The target is a bacterial DUF1844 domain-containing protein: MEKHTTEPLDYPQVNFTNFVISLSTSALFQFGDFPEYEGGKAEKNLPAAKQTIDILDMLNEKTKGNLDQNEASLIQGVLYELKMRYVKEKV

The starting binder is a nanobody: EVQLVESGGGLVQAGGSLRLFCAASGFVNRLDVFAWLRQAPGKRREWVALIVLEDYTKYADSVKDRFTISRDNAKNTVSLQMNSLKPEDTAIYFCARLRLSSEPLWGQGTQVTVSS

Predicted structure:
């Protein structure tokens, strides 16, 4: 049993793809999709979800021309889906 | 449409192991998050583990280093290896699919009972 360490087995490896995924999963939590404590109704934090989208927008802009096709497709797909969700949540 | 069916639950002695499986029919999106959650009697449902793609994983502190989530995209399955089980792990375990643009989809759950 070699999993009893304090080293980064608890955290995903750092790369662009994993960073974008970590932000997208944070947004899922902020939209209330992980009801960890309240038995089926998680509290929504739309201001935090908007901040996460803005971070991804900034990241997409700052990395223009410097991403491979998989990376670009990933962040653009995540942004599209999150912005669609945010609009639905504001209604 | 996606349907989720859990299996592998059962009765096990404390210190033992179980492996749960979640079969996803109609699996489609590489960005879908698959998660295991659990609900113990009289308690709220809590998340246990999640996986995105094949290698982005996160775990609740209570199961860290004992449980391992994995995903086989060829078989459209997600599994949860549960080692060093404790009576506190007794719960109905649910598989969930979370997609960025929509609300979660849940399976029916599978019972895990850990006896002392």
């Amino acid at each position: 049993m070699e999993k009893h360490t304090t080293e980064p087995l608890d955290y995903p490896q750092v790369n662009f793809t994993n960073f974008v995924i970590s932000l997208s999963t944070s947004a899922l939590f902020q939209f209330g999709d992980f009801p960890e404590y309240e038995g089926g109704k998680a509290e929504k934090n739309l201001p935090a979800a908007k901040q996460t989208i803005d971070i991804l927008d900034m990241l997409n802009e700052k990395t223009k021309g410097n991403l491979d096709q998989n990376e670009a497709s990933l962040i653009q797909g995540v942004l599209y889906e999150l912005k669609m969700r945010y609009v639905k949540e504001k209604v | 449409e996606v349907q989720l069916v859990e299996s592998g639950g059962g009765l096990v002695q404390a210190g033992g192991s179980l492996r749960l499986f979640c079969a996803a029919s109609g699996f489609v999106n590489r960005l879908d998050v698959f998660a295991w959650l659990r609900q113990a009697p009289g308690k709220r449902r809590e998340w246990v583990a999640l996986i995105v793609l094949e290698d982005y994983t996160k775990y609740a502190d209570s199961v860290k280093d004992r449980f391992t989530i994995s995903r086989d995209n060829a078989k459209n399955t997600v599994s949860l290896q549960m080692n060093s089980l404790k009576p506190e792990d007794t719960a109905i375990y649910f598989c969930a699919r979370l997609r960025l643009s929509s609300e979660p989809l849940w399976g029916q759950g599978t019972q895990v009972t850990v006896s002392s």

The site is largely helical. One stretch of the target offers Asn18, Ile21, Ser22, Thr25, Leu28 and Phe29, another offers Val78, Glu81, Leu82 and Arg85, and a loop adds Asp33, Phe34 and Pro35. Residues are numbered sequentially along each chain, without an antibody numbering scheme. All the structures and binding outcomes here come from computation; none is measured.

What does Leu53→Tyr in the binder's CDR2 do to binding? Nothing notable; predicted binding holds steady. Leucine lies against the target's Ile21, and tyrosine keeps that contact while reaching Thr17. The larger ring seems to fit without adding much, and the starting design stays.

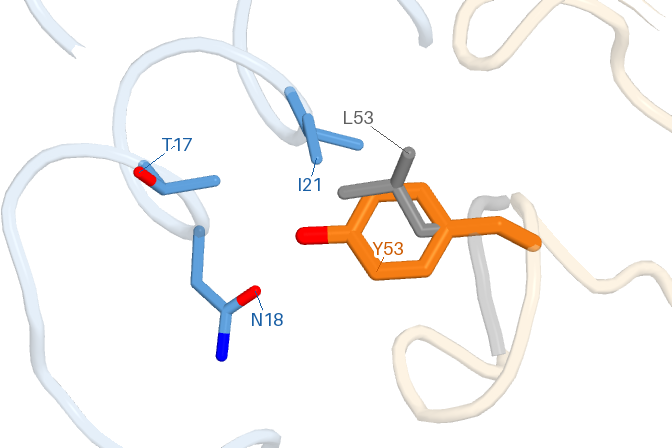
Leu53→Tyr beside the target's Thr17, Asn18 and Ile21, with the old side chain gray, the new one orange and target residues blue. Throughout, dashed lines are the polar contacts of just the one model drawn; only those that persist from model to model count as bonds in the text.

Which direction does binding move with Thr57→Tyr, also in CDR2? Nowhere; the prediction stays flat. Threonine only grazes the target's Pro12, whereas tyrosine rests against Asp10. Contact with this outlying part of the target appears to be worth little, and the mutation is dropped.

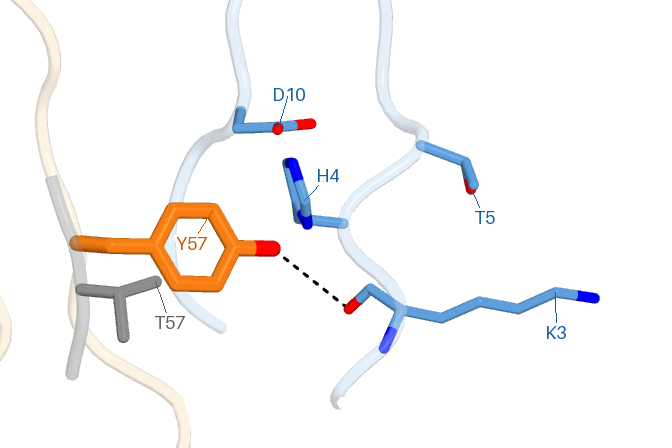
Thr57→Tyr with the target's Lys3, His4, Thr5 and Asp10.

How would you characterise the effect of Leu53→Ser in CDR2 with Leu98→Thr in CDR3? Favourable: predicted binding improves. Serine gives up the target's Ile21, while threonine leaves Asp33 but stays against Phe34. The binder's Val33, Ala35 and Leu37 now also meet Phe34, so the smaller residue at 98 may let that ring settle in, though neither mutation is tested alone here. This becomes the best design so far.

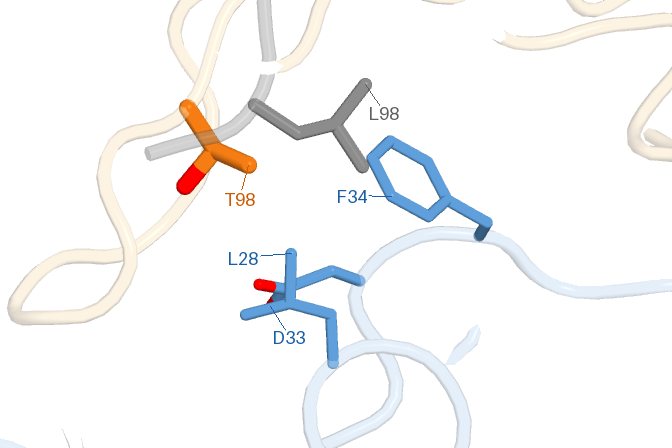
Leu98→Thr with the target's Leu28, Asp33 and Phe34.

Is the binder weaker or stronger with Val52→Leu and Tyr56→Gln in CDR2 and Arg99→Gln in CDR3? Much weaker in the prediction, with no reliable bound arrangement. Before the change, Val52 touches the target's Ile21, Tyr56 spreads over Pro12, Asn18, Ile21 and Ser22, and Arg99 just brushes Leu28. Losing the broad aromatic ring is a plausible cause, but the mutations cannot be separated. None is kept.

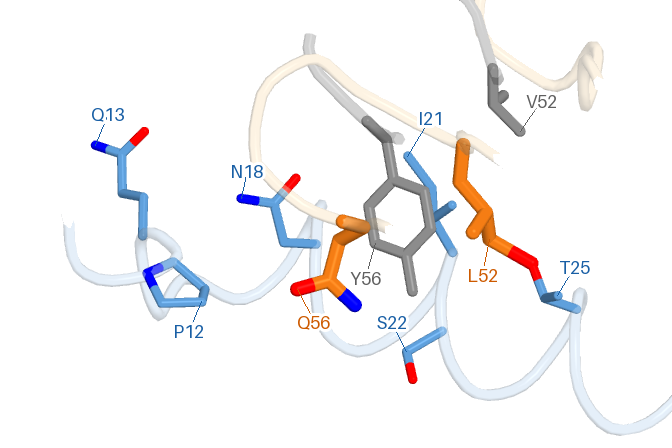
Tyr56→Gln and Val52→Leu with the target's Pro12, Asn18, Ile21, Ser22 and Thr25.

Do Leu100→Trp and Glu103→Arg in CDR3 make a better binder, a worse one or an equivalent? Equivalent, as modelled. Tryptophan keeps leucine's contacts with the target's Ser24, Leu28, Val78 and Leu82 but loses Glu81. Arginine turns a like-charge encounter with the target's Glu89 into a salt bridge, yet lands near its positive Lys44 and Arg85. Gains and costs may cancel, and the best design so far stands.

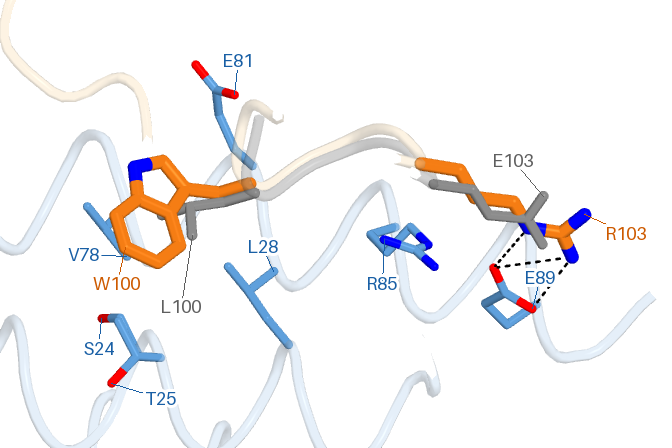
Leu100→Trp and Glu103→Arg with the target's Leu28, Val78, Glu81, Arg85 and Glu89.

What do Leu50→Ile and Tyr56→Glu in CDR2, with Ser101→Asp in CDR3, do to binding? They weaken predicted binding sharply, and the binder finds no convincing placement. Leu50 normally meets the target's Thr25, Phe29 and Phe34, Tyr56 covers the patch around Ile21, and Ser101 hydrogen-bonds to Glu81. Aspartate could repel Glu81, and glutamate is a poor stand-in for an aromatic face. All three are discarded.

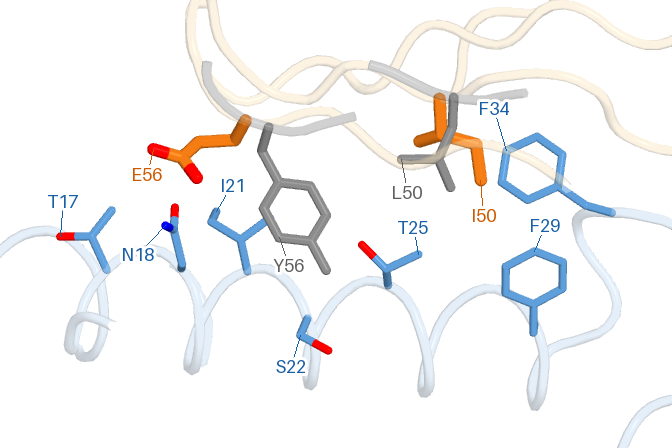
Tyr56→Glu and Leu50→Ile with the target's Asn18, Ile21, Ser22, Thr25, Phe29 and Phe34.

Which way does binding move with Ser101→Thr, Ser102→Thr and Pro104→Asn in CDR3? Steeply downward in the prediction, leaving no dependable complex. Ser101 hydrogen-bonds to the target's Glu81, both serines make backbone hydrogen bonds, with Lys88 and Arg85 respectively, and Pro104 leans on Asp33. Threonine retains the hydroxyl, but its branching may disturb this closely fitted loop. The culprit is uncertain, and the variant is set aside.

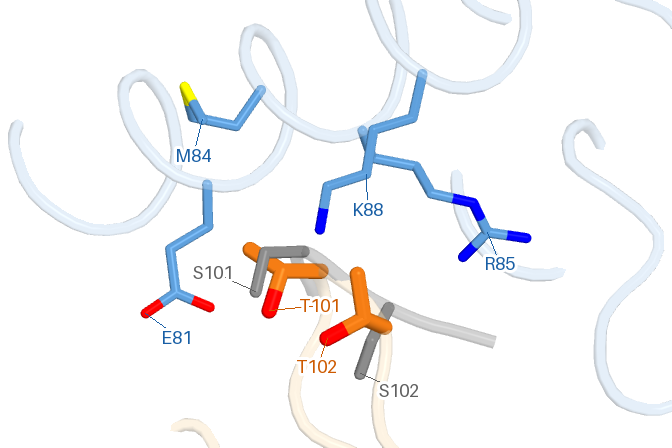
Ser101→Thr and Ser102→Thr with the target's Glu81, Met84, Arg85 and Lys88.

What is the effect of Arg30→Asp and Val33→Ala in CDR1 with Thr98→Leu in CDR3? Unfavourable: modelled binding suffers. Neither residue at binder position 30 has a lasting contact. Alanine loses valine's hold on the target's Leu28 and Phe34, and although Leu98 touches both, the binder's Trp47 loses its backbone hydrogen bond with the target's Pro35. The fit around that loop seems to loosen, and the mutations are left behind.

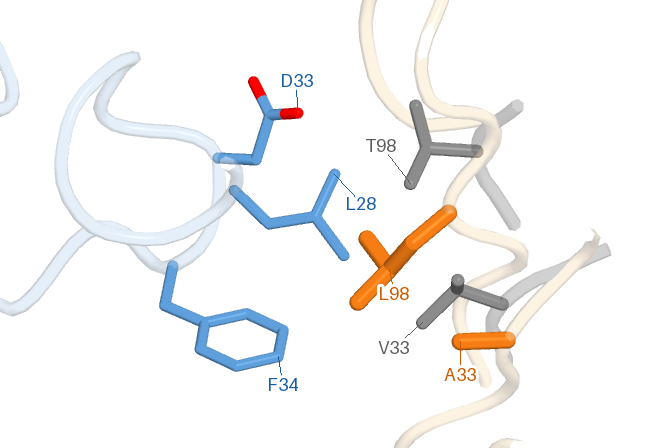
Thr98→Leu and Val33→Ala with the target's Leu28, Asp33 and Phe34.

Weaker or stronger: the binder with Lys58→Leu in CDR2? Weaker, by prediction. Both side chains merely skim the target's Phe29, so the extra hydrophobicity buys no firmer contact. The binder shifts and its Tyr56 loses the target's Asn18, which may account for the decline. Lysine stays.

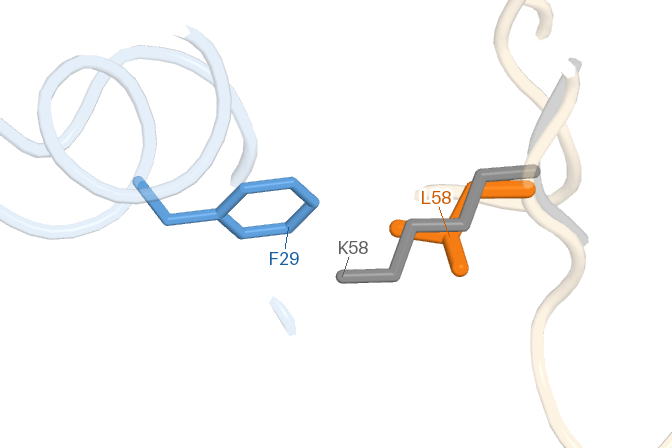
Lys58→Leu beside the target's Phe29.

Is the variant with Leu100→Ile and Ser101→Phe in CDR3 better, worse or equivalent? It is predicted to be a far worse binder, without a trustworthy docked position. Leu100 sits among the target's Ser24, Leu28, Val78, Glu81 and Leu82, where isoleucine's different branching may fit poorly. Phenylalanine adds bulk and cannot make serine's side-chain hydrogen bond to Glu81. Either could be responsible, and neither is retained.

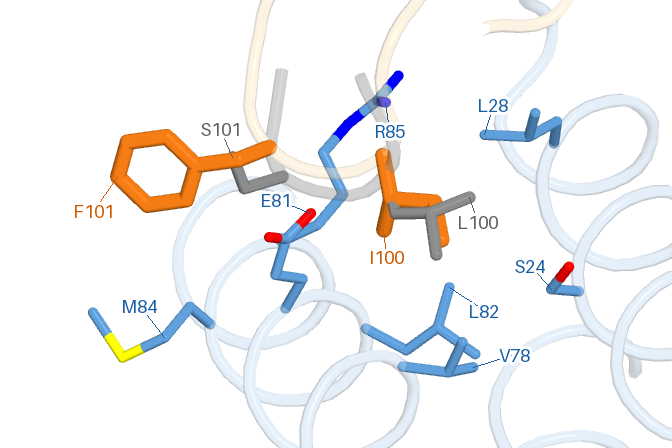
Leu100→Ile and Ser101→Phe with the target's Leu28, Val78, Glu81, Leu82 and Arg85.

What do Val33→Ser in CDR1 and Ser53→Gly in CDR2 do to binding? They weaken it in the model. Valine touches the target's Leu28 and Phe34, while serine only brushes Leu28. Binder position 53 has no stable contact either way. As with alanine earlier, a smaller residue at 33 probably leaves hydrophobic surface uncovered, though glycine's flexibility may contribute. The pair is dropped.

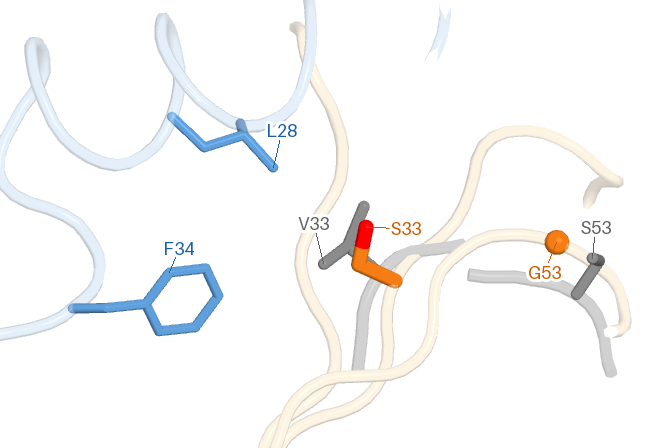
Val33→Ser and Ser53→Gly with the target's Leu28 and Phe34.

Which direction does binding take with Thr98→Asn, Leu100→Trp and Pro104→Asn in CDR3? Strongly upward, as computed. Asn98 keeps the target's Phe34, adds Leu28 and hydrogen-bonds to Asp33. Asn104 replaces proline's simple contact with a hydrogen bond to the backbone of that same aspartate. Trp100 retains all of leucine's partners and adds the target's Thr25. Polar anchoring of the loop and fuller packing between the helices may work together, but no single mutation can claim the gain. All three enter the best design so far.

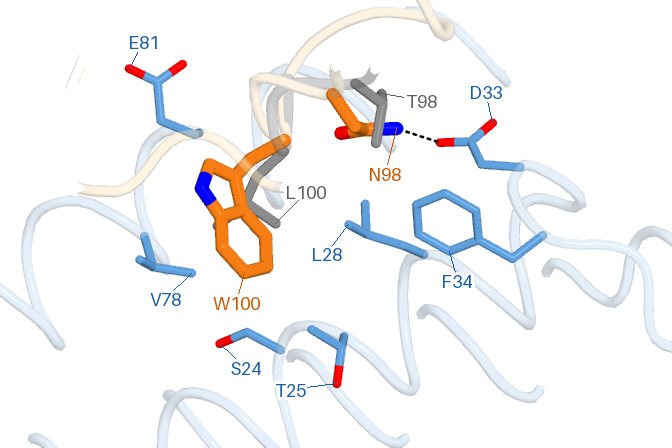
Leu100→Trp and Thr98→Asn with the target's Thr25, Leu28, Asp33, Phe34 and Val78.

How would you describe the effect of Glu103→Arg alone on this CDR3? Very unfavourable: predicted binding suffers badly. Glutamate sits near the target's like-charged Glu89, and arginine forms a salt bridge there but again approaches the target's Lys44. Repulsion may play a part, yet the contacts do not explain so large a fall, since the earlier Arg103 variant holds level. Glutamate stays.

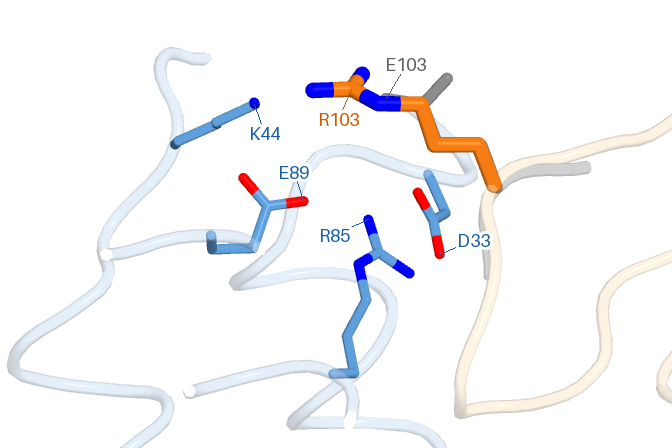
Glu103→Arg with the target's Asp33, Lys44, Arg85 and Glu89.

Do Leu50→His and Lys58→Val in CDR2 leave the binder weaker or stronger? Far weaker in the model, which cannot place it with any assurance. Leu50 lies against the target's Thr25, Phe29 and Phe34, a mostly nonpolar patch that probably suits histidine poorly. Lys58 only skims Phe29, but replacing it has already lowered predicted binding once, so both mutations are suspect. Neither is kept.

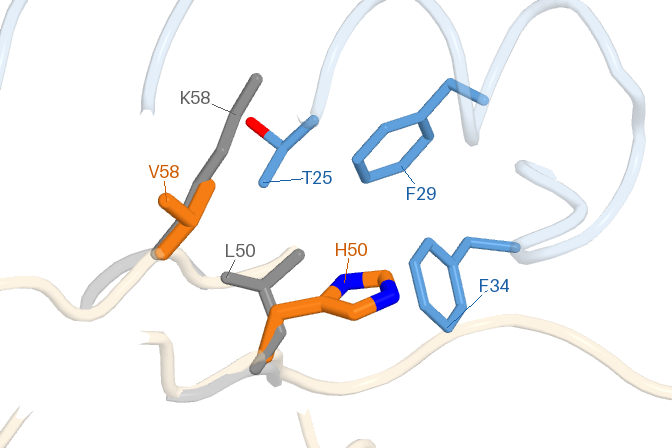
Leu50→His and Lys58→Val, laid onto the earlier design's pose, with the target's Thr25, Phe29 and Phe34.

Does Ala35→Pro in CDR1 give a better, worse or equivalent binder? A much worse one, by prediction. Proline touches the target's Phe34 as alanine does, but elsewhere Trp100 loses the target's Leu82 and Ser101 loses its hydrogen bond to Glu81. Proline restricts the backbone and lacks an amide hydrogen, so it may distort the strand supporting the binding loops. Alanine remains.

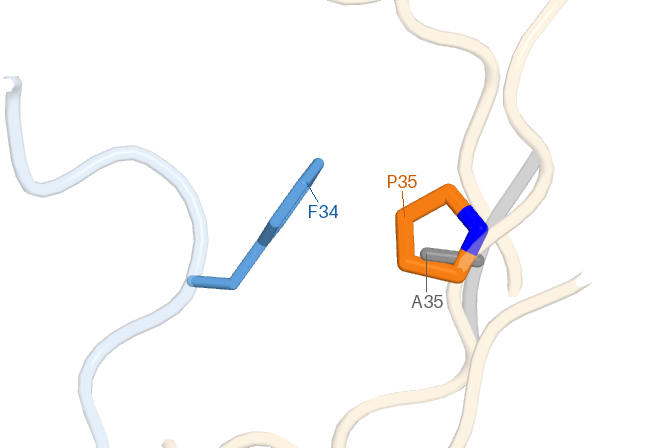
Ala35→Pro beside the target's Phe34.

What happens to binding with Val52→Ala in CDR2 and Asn98→Thr and Asn104→Pro in CDR3? Predicted binding weakens. Alanine scarcely reaches the target's Ile21, which valine covers. Thr98 and Pro104 still touch the target's loop, but the hydrogen bonds to Asp33 vanish, and Trp100 slips off Thr25. This supports a role for the asparagines, although the change at 52 clouds the comparison. The best design so far is unchanged.

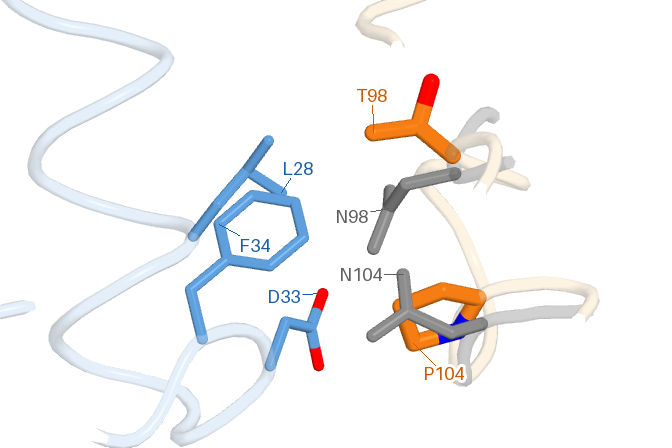
Asn98→Thr and Asn104→Pro with the target's Leu28, Asp33 and Phe34.

Where does binding go with Tyr56→Asn in CDR2 and Asn98→Ile in CDR3? Far downward in the prediction, and no credible complex emerges. Tyr56 covers the target's Pro12, Asn18 and Ile21 and hydrogen-bonds to Ser22, a span that asparagine is probably too short to match. Isoleucine cannot reproduce Asn98's hydrogen bond to the target's Asp33. Separate anchors may fail together, and both mutations are discarded.

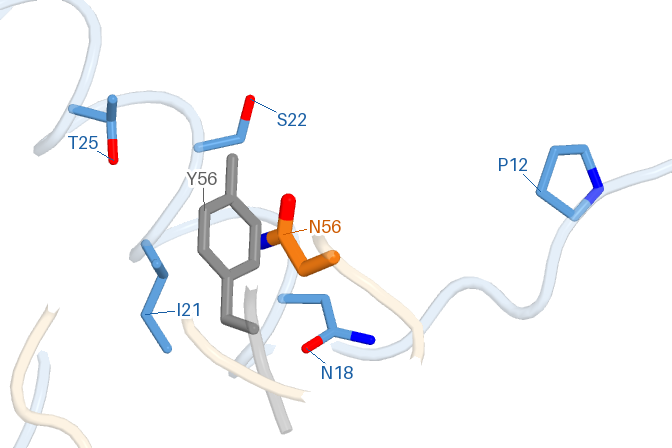
Tyr56→Asn with the target's Pro12, Asn18, Ile21, Ser22 and Thr25.

How would you characterise the effect of Ser53→Leu in CDR2? Favourable: modelled binding improves. Serine makes no lasting contact, whereas leucine again lies against the target's Ile21. That hydrophobic contact seems to outweigh the binder's Tyr56 losing its touch on Pro12 and its hydrogen bond to Ser22. It also suggests that the earlier gain alongside Ser53 owes more to position 98. Leucine is kept.

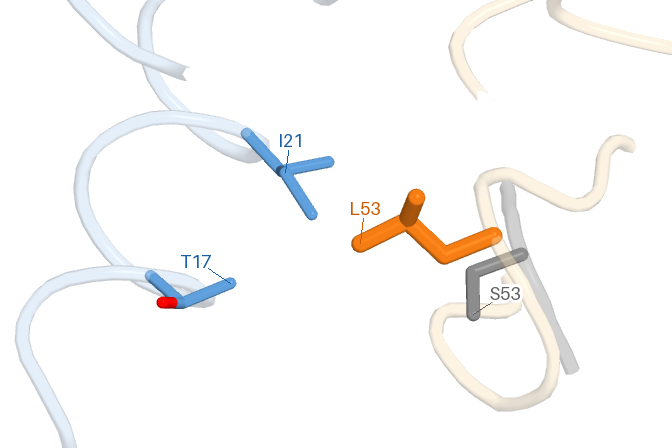
Ser53→Leu with the target's Thr17 and Ile21.

That variant is the best overall. It differs from the start by Leu98→Asn, Leu100→Trp and Pro104→Asn, and is predicted to bind far better, with a confidently modelled interface.

Its sequence is: EVQLVESGGGLVQAGGSLRLFCAASGFVNRLDVFAWLRQAPGKRREWVALIVLEDYTKYADSVKDRFTISRDNAKNTVSLQMNSLKPEDTAIYFCARNRWSSENLWGQGTQVTVSS

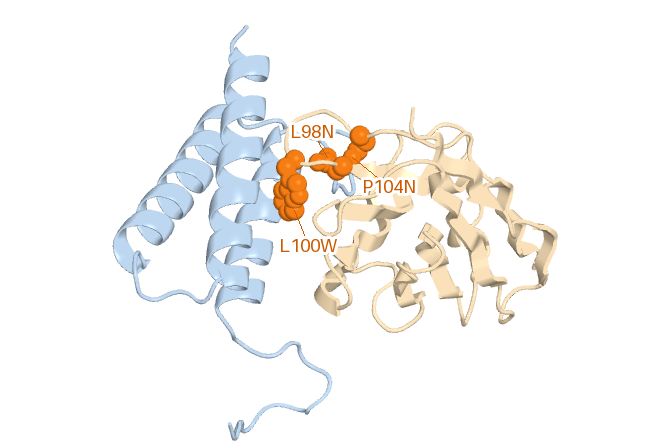
The whole final complex, with the target pale blue, the binder pale orange and side chains that differ from the start as orange spheres.

What does this target want from a binder? The predictions favour hydrophobic cover with well-placed hydrogen bonds beside it. In CDR3, that means a large nonpolar residue at 100, best seen as tryptophan, amid the target's Leu28, Val78 and Leu82. Asparagines at 98 and 104 hold the target's Asp33, and small serines at 101 and 102 bond with Glu81, Arg85 and Lys88. In CDR2, Val52, Leu53 and an aromatic Tyr56 cover the target's Ile21. The binder's Val33, Ala35, Trp47 and Leu50 surround the target's Phe34.

The predictions argue against proline at binder position 35, leucine in place of Lys58, and arginine at 103, despite its salt bridge. Variants that shrink Val33 or replace Leu50, Tyr56 or Ser101 also fare poorly, though each carries other mutations. Larger rings at 53 and 57 bring new contacts but no predicted gain.